Editing a minibinder against a Kibdelosporangium ferredoxin

The target is a ferredoxin from Kibdelosporangium philippinense, and the binder is a helical miniprotein of 73 residues.

Target sequence: MYWNPLPAIHELATGDCLKSDWPKRNWRNTPGPFYGAETDTCWTGRMSAPRHVMYDDDYGQEFIYRQPQNVEEVKQVLDAAWDDPWTGYAADGDNHWTPATVREWWADRRRLSEWATGLLSNWSISANEDEREAATGARDLLAYLDNGMAAYLRGYVFWLSEGREPVADDTLPEL

Starting binder: NPLSFLFRLAKTEEELERLEEELEEAIEHVKEIVERYPGAPEEPLEAARNAKDYESLREFMRLYRKWRKENSQ

This is the structural model for those sequences.
Amino acid sequence: MYWNPLPAIHELATGDCLKSDWPKRNWRNTPGPFYGAETDTCWTGRMSAPRHVMYDDDYGQEFIYRQPQNVEEVKQVLDAAWDDPWTGYAADGDNHWTPATVREWWADRRRLSEWATGLLSNWSISANEDEREAATGARDLLAYLDNGMAAYLRGYVFWLSEGREPVADDTLPEL
Amino acid sequence: NPLSFLFRLAKTEEELERLEEELEEAIEHVKEIVERYPGAPEEPLEAARNAKDYESLREFMRLYRKWRKENSQ
């Protein structure tokens, strides 16, 4: 069931580690409060948040493929954000996403899956240890796209539409 | 390659100038990364203090990453 991470983010975000903004976001970020933007992959984000952070192969940006769903996961994403020298993450995604733009992103998911499939193929056999480790994340991203991400996004659309967490009796919107 | 991927993204002189200003902020931020880990060995600590450009910032990040890997639980 969808869990609203904003109270945990507001309590736990210390210092100035979330300095980016919406126009700078990487297109690969899964909809939700967090997103990676103008970061520089120093291979640190996955050390803190391996189930949440992935790297692109265009310009070495970090992005969020799985949003945090409990307090411990929020801490992990915030640690990843802190370790980016550019402080190029943000957490204001809920101010920008709408049900319509979430559905548009989901409709375009083939672009993400094709990119991640290519990345997995290339990085699984890379001579670079950091790329081989990150191939594990590409595999997890693909698995999440096939199982779990749609359910998460339906909960997120409910949250954006209703301004509350769904309960067991609620009917979640279709994507 | 002496330039970061972020500088390769810059398509105009204005964007490049913005990124260079952000580099100055990043140089200050890496010193704060180190402050979260007061038990860090002297090598990454000294690299953070000496960061002054993109190359030395990346060297700090390399040393920091190595230490984190060796001390991961």

The site spans target loops at E38 to T44, Y59 to Q61 and D84 to T87, along with helical residues such as M47, D79, W82 and D83. It mixes acidic side chains with aromatic and nonpolar ones. Every structure and binding verdict here comes from calculation rather than experiment. Each step edits the current lead, initially the starting binder, and is compared with it.

The first step makes L9K and Y54K, and predicted binding is essentially unchanged. In helix 1, the lysine rests against target Y59 as the leucine did, plausibly using its long carbon stem. In helix 4, K54 gives up the tyrosine's hydrogen bond to target D40 and its contact with target W86. A new backbone hydrogen bond from binder S4 to target D40 may compensate. Neither edit is kept.

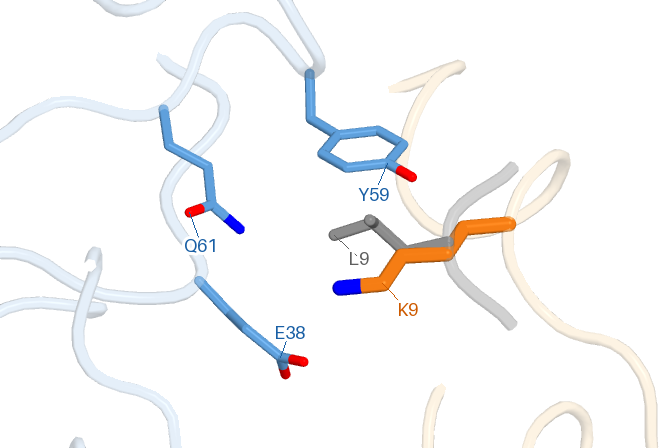
L9K near target E38, Y59 and Q61, with the old side chain gray, the new one orange and target residues blue. Each close-up shows one of several predicted models, with close polar atoms joined by dashes; only those that persist from model to model count as bonds in the text.

F7L with H29S is strongly disfavored by the calculation, and both are dropped. Binder F7 only grazes target W86, and leucine makes no lasting contact. In helix 2, H29 lies against target W82, P85 and T87 and hydrogen bonds to the W82 backbone. Serine reaches only P85, bonding to its backbone instead. Lost reach is a plausible cause, though F7L may contribute.

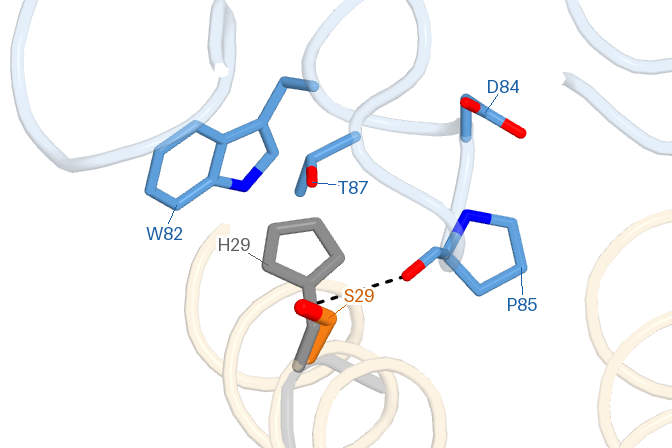
H29S with target W82, D84, P85 and T87.

With M61F and K69L, both in helix 4, computed binding stays about level. The phenylalanine keeps methionine's contacts with target C42 and P85 and adds T44. The leucine still meets target M47 but cannot form lysine's salt bridge to target D130. Gain and loss may cancel, or both may be minor. The current lead stands.

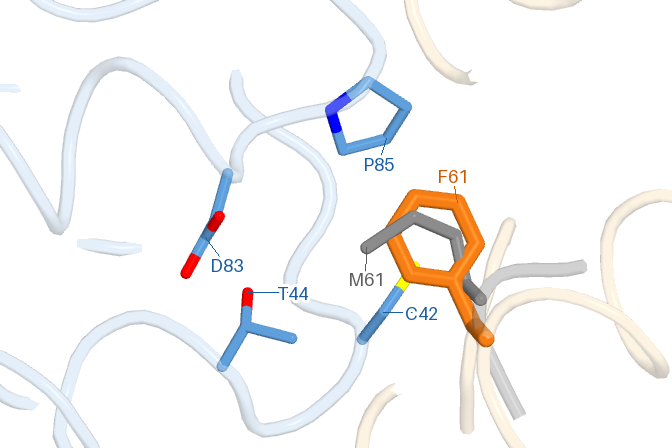
M61F with target C42, T44, D83 and P85.

The pair R36Q and Y64V is predicted to impair binding and is set aside. In helix 2, glutamine stays against target W82 and hydrogen bonds to it, but the arginine's salt bridge to target D79 is gone. In helix 4, valine loses the tyrosine's contact with target T44 and its hydrogen bond to target D83. Each edit removes a partner for an aspartate, so either could be responsible.

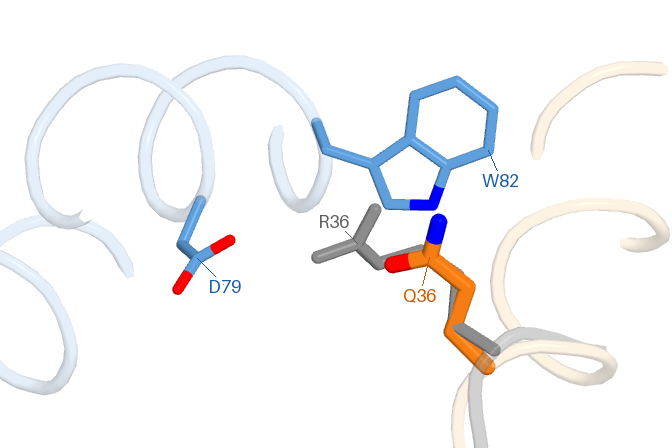
R36Q with target D79 and W82.

S4I and M61T leave predicted binding about where it was, and neither is carried forward. Binder S4 only brushes target D40, and isoleucine finds no stable partner. The smaller T61 keeps target C42 but lets go of P85, while binder R36 gains a salt bridge to target D83. Position 61 appears to tolerate quite different sizes.

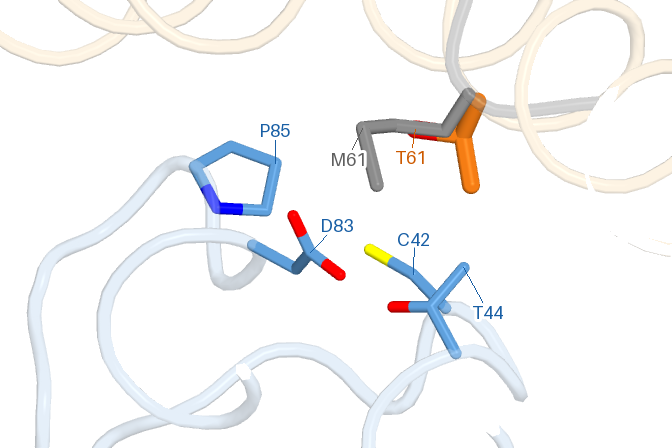
M61T with target C42, T44, D83 and P85.

Next come F5P and L6A in helix 1, with no clear change in computed binding. Binder F5 lies against target Y59 and G60, whereas proline hardly reaches Y59. Alanine loses the leucine's contacts with target E38, T39 and W86. Binder R36 again picks up target D83, but the contacts do not fully explain why these losses cost so little. The current lead is retained.

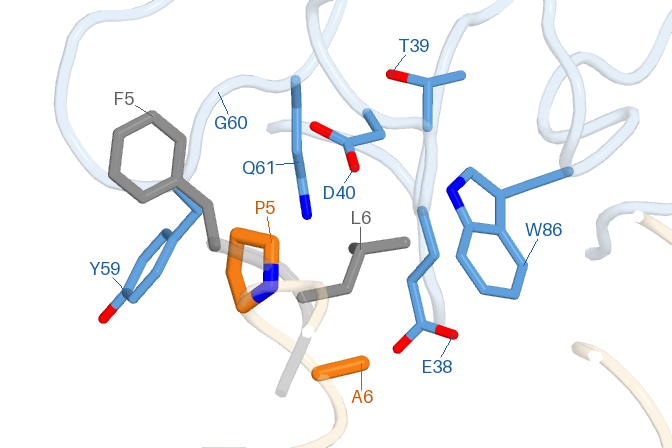
F5P and L6A with target E38, T39, D40, Y59, G60, Q61 and W86.

P2Y together with E22K is favored by the calculation. Binder P2 has no lasting contact, but tyrosine settles against target E38, D40, Y59 and Q61, and its backbone hydrogen bonds to D40 and the Y59 backbone. In helix 2, E22 sits uncomfortably near the like charge of target E38. Lysine turns that into a salt bridge, stays against target W86 and bonds to its backbone. Added surface and matched charge could both help, and the pair enters the current lead.

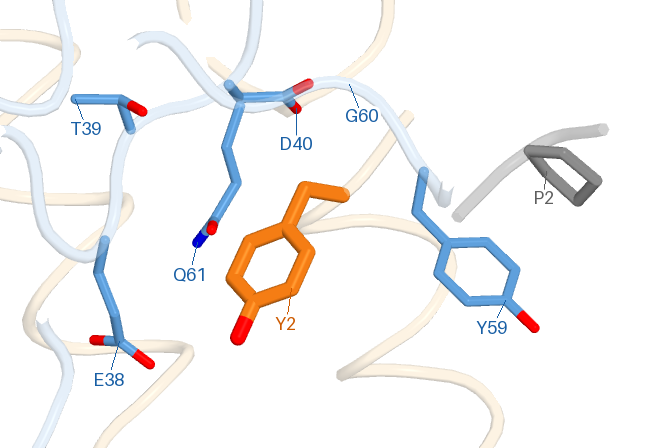
P2Y, with the old binder laid onto the new pose, beside target E38, T39, D40, Y59, G60 and Q61.

Computed binding goes down with Y2H and I33H. H2 keeps the backbone bond to target D40 and hydrogen bonds to target Q61, but loses target E38 and the backbone pairing with target Y59. In helix 2, H33 meets target W82 instead of D83. The smaller ring at position 2 may fill its site less well, though the edits cannot be separated. Both are discarded.

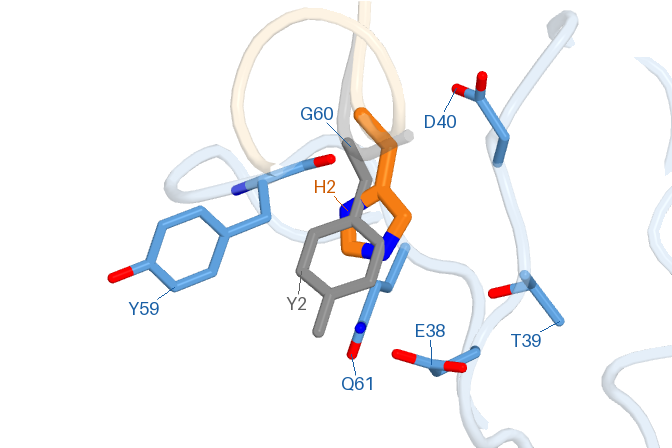
Y2H with target E38, T39, D40, Y59, G60 and Q61.

After Y37F and L57R, predicted binding is sharply reduced, so the current lead stays. Binder Y37, in a loop, only skims target D83, and phenylalanine has no stable contact. In helix 4, L57 sits against target P85 and W86. Arginine leaves W86 and forms a salt bridge with target D40, while binder Y2 loses its backbone bond to D40 and binder K22 its bridge to target E38. A charge in this nonpolar spot may disrupt more than its new salt bridge repays.

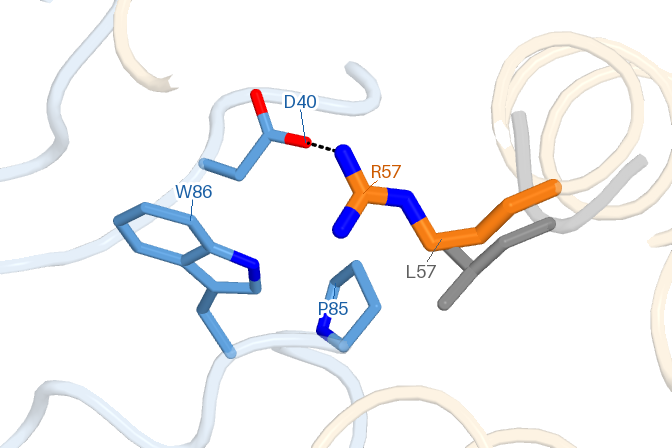
L57R with target D40, P85 and W86.

The combination of N1G and H29R is predicted to improve binding and becomes the current lead. Binder position 1 stays on the fringe of target D40 and Y59. R29 preserves the hydrogen bond to the target W82 backbone and the contact with P85, while giving up histidine's close fit against W82 and T87. Binder A26 and I33 gain contact with target P85, although other contacts lapse. Arginine suits an acidic surface, but the contacts do not clearly account for the gain.

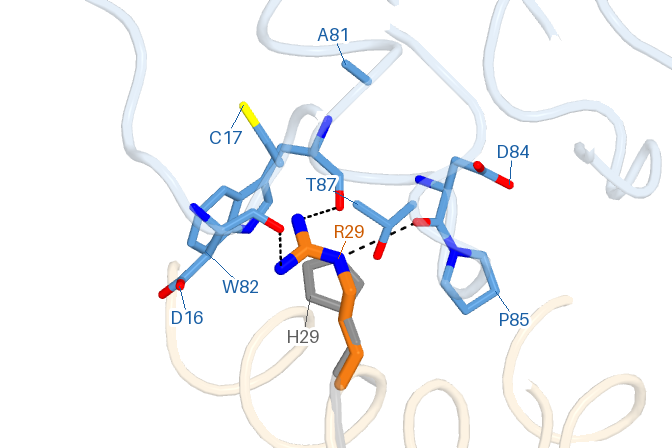
H29R with target D16, C17, A81, W82, D84, P85 and T87.

L3Q and A40L lower computed binding and are not kept. In helix 1, L3 touches target D40 and W86 and makes a backbone hydrogen bond to D40. Glutamine loses all of this, and neighboring binder Y2 slips off target E38 and D40. Binder position 40, in a loop, has no lasting target contact in either form. A loosened N-terminus is the likelier explanation, though A40L could act indirectly.

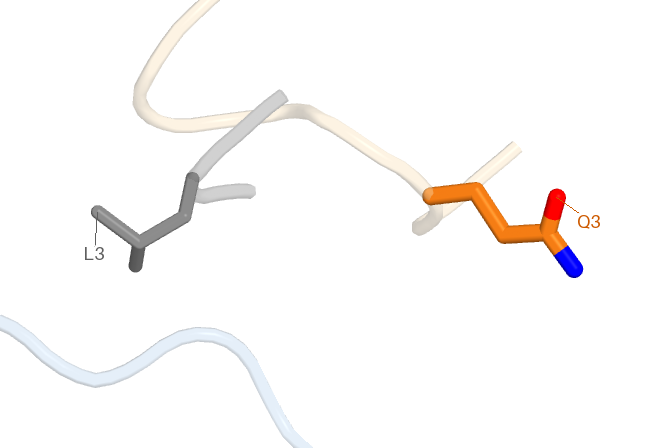
L3Q, with the old binder laid onto the new pose and no target residue close enough to draw.

With I33V and L57I, the calculation shows no clear preference. The shorter V33 retreats from target D83 and P85, leaving only glancing contact with W82 and D83. I57 keeps target W86 and adds P85, as suits a nonpolar side chain beside those rings. The changes may offset each other, and the current lead is left as it is.

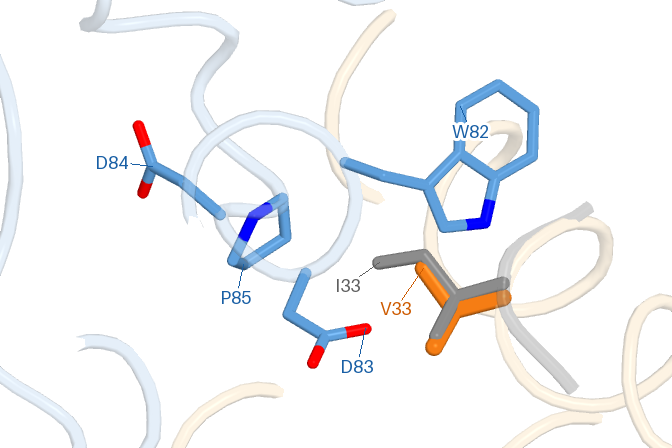
I33V with target W82, D83, D84 and P85.

R18E and R29N reduce predicted binding, and both are dropped. In helix 2, glutamate removes the repulsion between R18 and target K24, but also the salt bridge to target E38. N29 hydrogen bonds to target T87 and the P85 backbone instead of the W82 backbone, echoing the earlier serine. Short polar residues may be unable to reach W82, and the loss of positive charge at both positions could also matter.

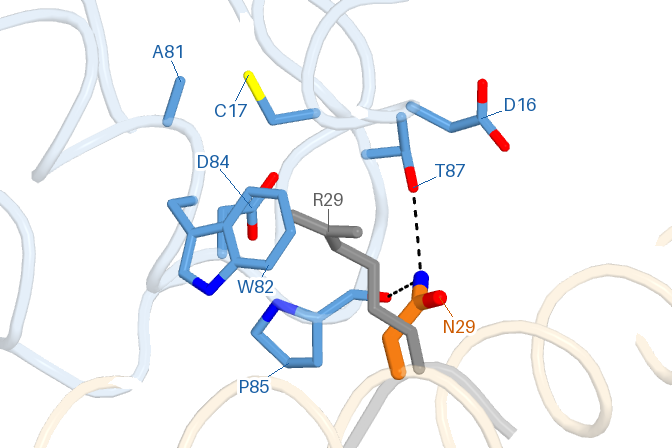
R29N with target D16, C17, A81, W82, D84, P85 and T87.

Computed binding falls steeply with L6V and L23F. V6 loses contact with target E38, while F23 in helix 2 meets target W86 just as leucine did. Binder Y2 and Y54 both lose side-on contact with target D40. Since alanine at position 6 was tolerated in an earlier design, crowding by the larger F23 is a reasonable suspicion, but the contacts do not explain the size of the drop. Neither edit survives.

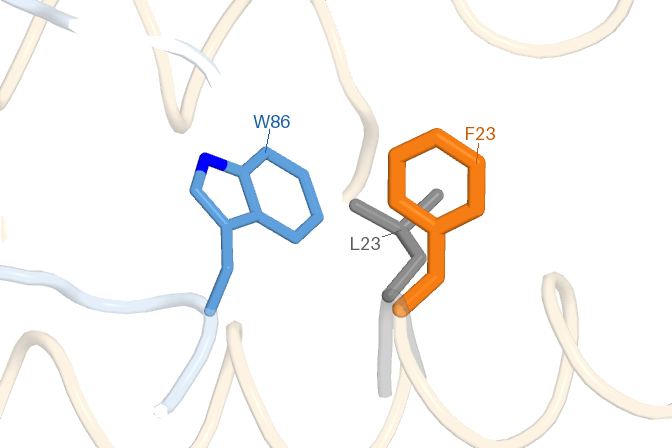
L23F with target W86.

Y37R and L57I raise computed binding. Binder Y37 has no lasting contact in the current lead, whereas arginine reaches from the loop to form salt bridges with target D79 and D83. I57 again touches both target P85 and W86. L57I brought no net gain alongside I33V, which hints at the arginine, though neither edit is tested alone. Both join the current lead.

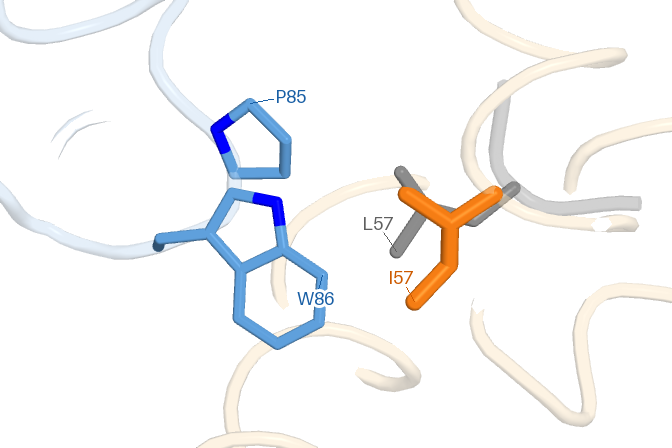
L57I with target P85 and W86.

The calculation disfavors L3Q paired with R29H, and the current lead holds. Q3 again detaches from target D40 and W86, and binder Y2 loses its backbone bonds to target D40 and Y59. H29 regains close contact with target W82 and T87, but lacks the bond that R29 now makes to the target D16 backbone. The recurring disruption strengthens the case against glutamine at position 3 without clearing the histidine.

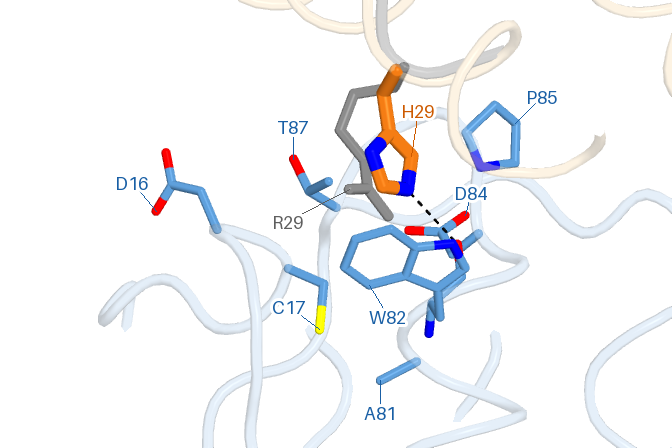
R29H with target D16, C17, A81, W82, D84, P85 and T87.

For L3V and M61L, predicted binding is about the same. Unlike glutamine, V3 preserves the contacts with target D40 and W86 and the backbone bond to D40, suggesting that a nonpolar side chain holds this segment in place. L61 keeps target C42 and P85 but loses T44, another tolerated change at this position. The edits are not adopted.

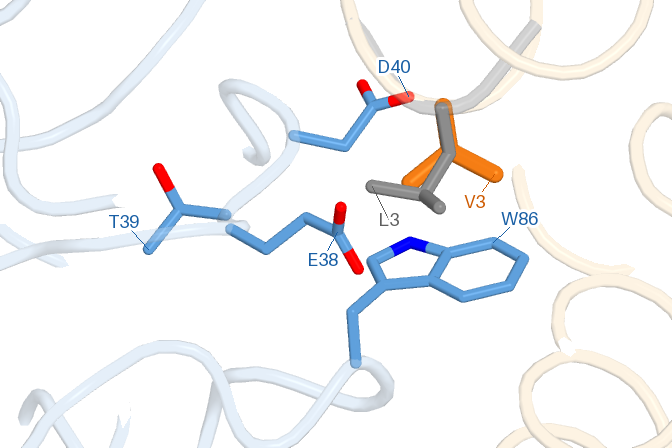
L3V with target E38, T39, D40 and W86.

F5K and E25D make no appreciable difference to computed binding and are not taken forward. K5 lies against target Y59 as phenylalanine did, so an aromatic ring seems unnecessary there. In helix 2, the shorter D25 loses glutamate's salt bridge to target K19, apparently at little cost.

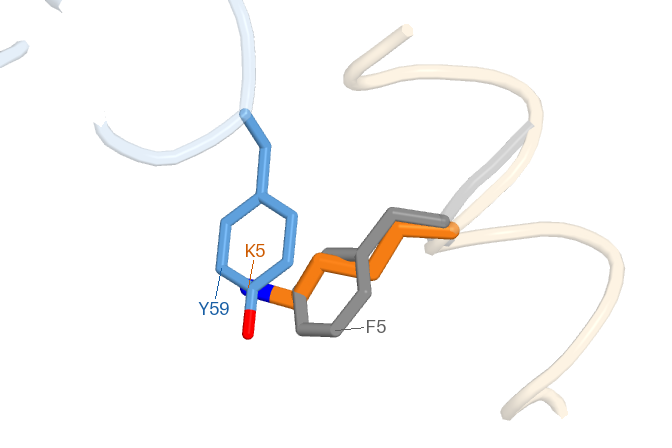
F5K with target Y59.

The best design overall carries N1G, P2Y, E22K, H29R, Y37R and L57I. Its predicted binding is far better than that of the start, and its interface is modelled with confidence.

Final binder: GYLSFLFRLAKTEEELERLEEKLEEAIERVKEIVERRPGAPEEPLEAARNAKDYESIREFMRLYRKWRKENSQ

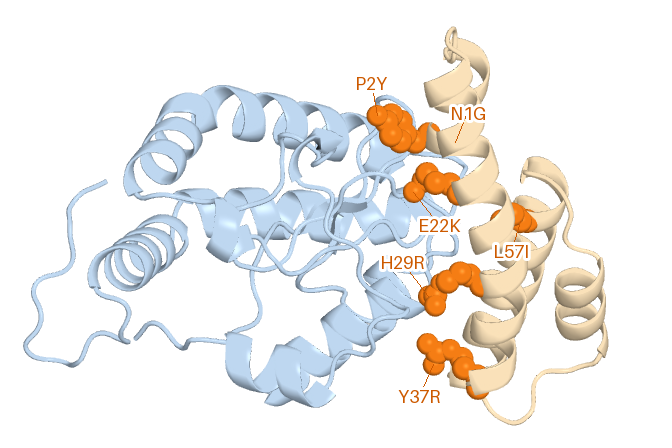
The whole final complex, with the target pale blue, the binder pale orange and side chains that differ from the start as orange spheres.

The predictions favor a binder that covers target P85 and W86 with nonpolar side chains and meets the surrounding acids with positive charge. Binder L23, A26 and I57 supply that cover. R18 and K22 pair with target E38, R58 with D40, and R36 and R37 with D79 and D83, while Y64 and R68 also engage D83. A long hydrogen bond donor at binder position 29, preferably arginine, reaches the target W82 backbone. At the N-terminus, the predictions favor tyrosine at position 2 and leucine or valine at position 3, with their backbones bonded to target D40. Binder positions 5, 9 and 61 appear permissive.

Because the edits come in pairs, the cautions are inferences. The predictions disfavor designs with glutamine at binder position 3, histidines at 2 and 33, a short polar residue at 29, phenylalanine at 23 or arginine at 57, and those that remove partners from target E38, D79 and D83. Positive charge appears useful where it reaches an acid without disturbing the nonpolar contacts around target W86.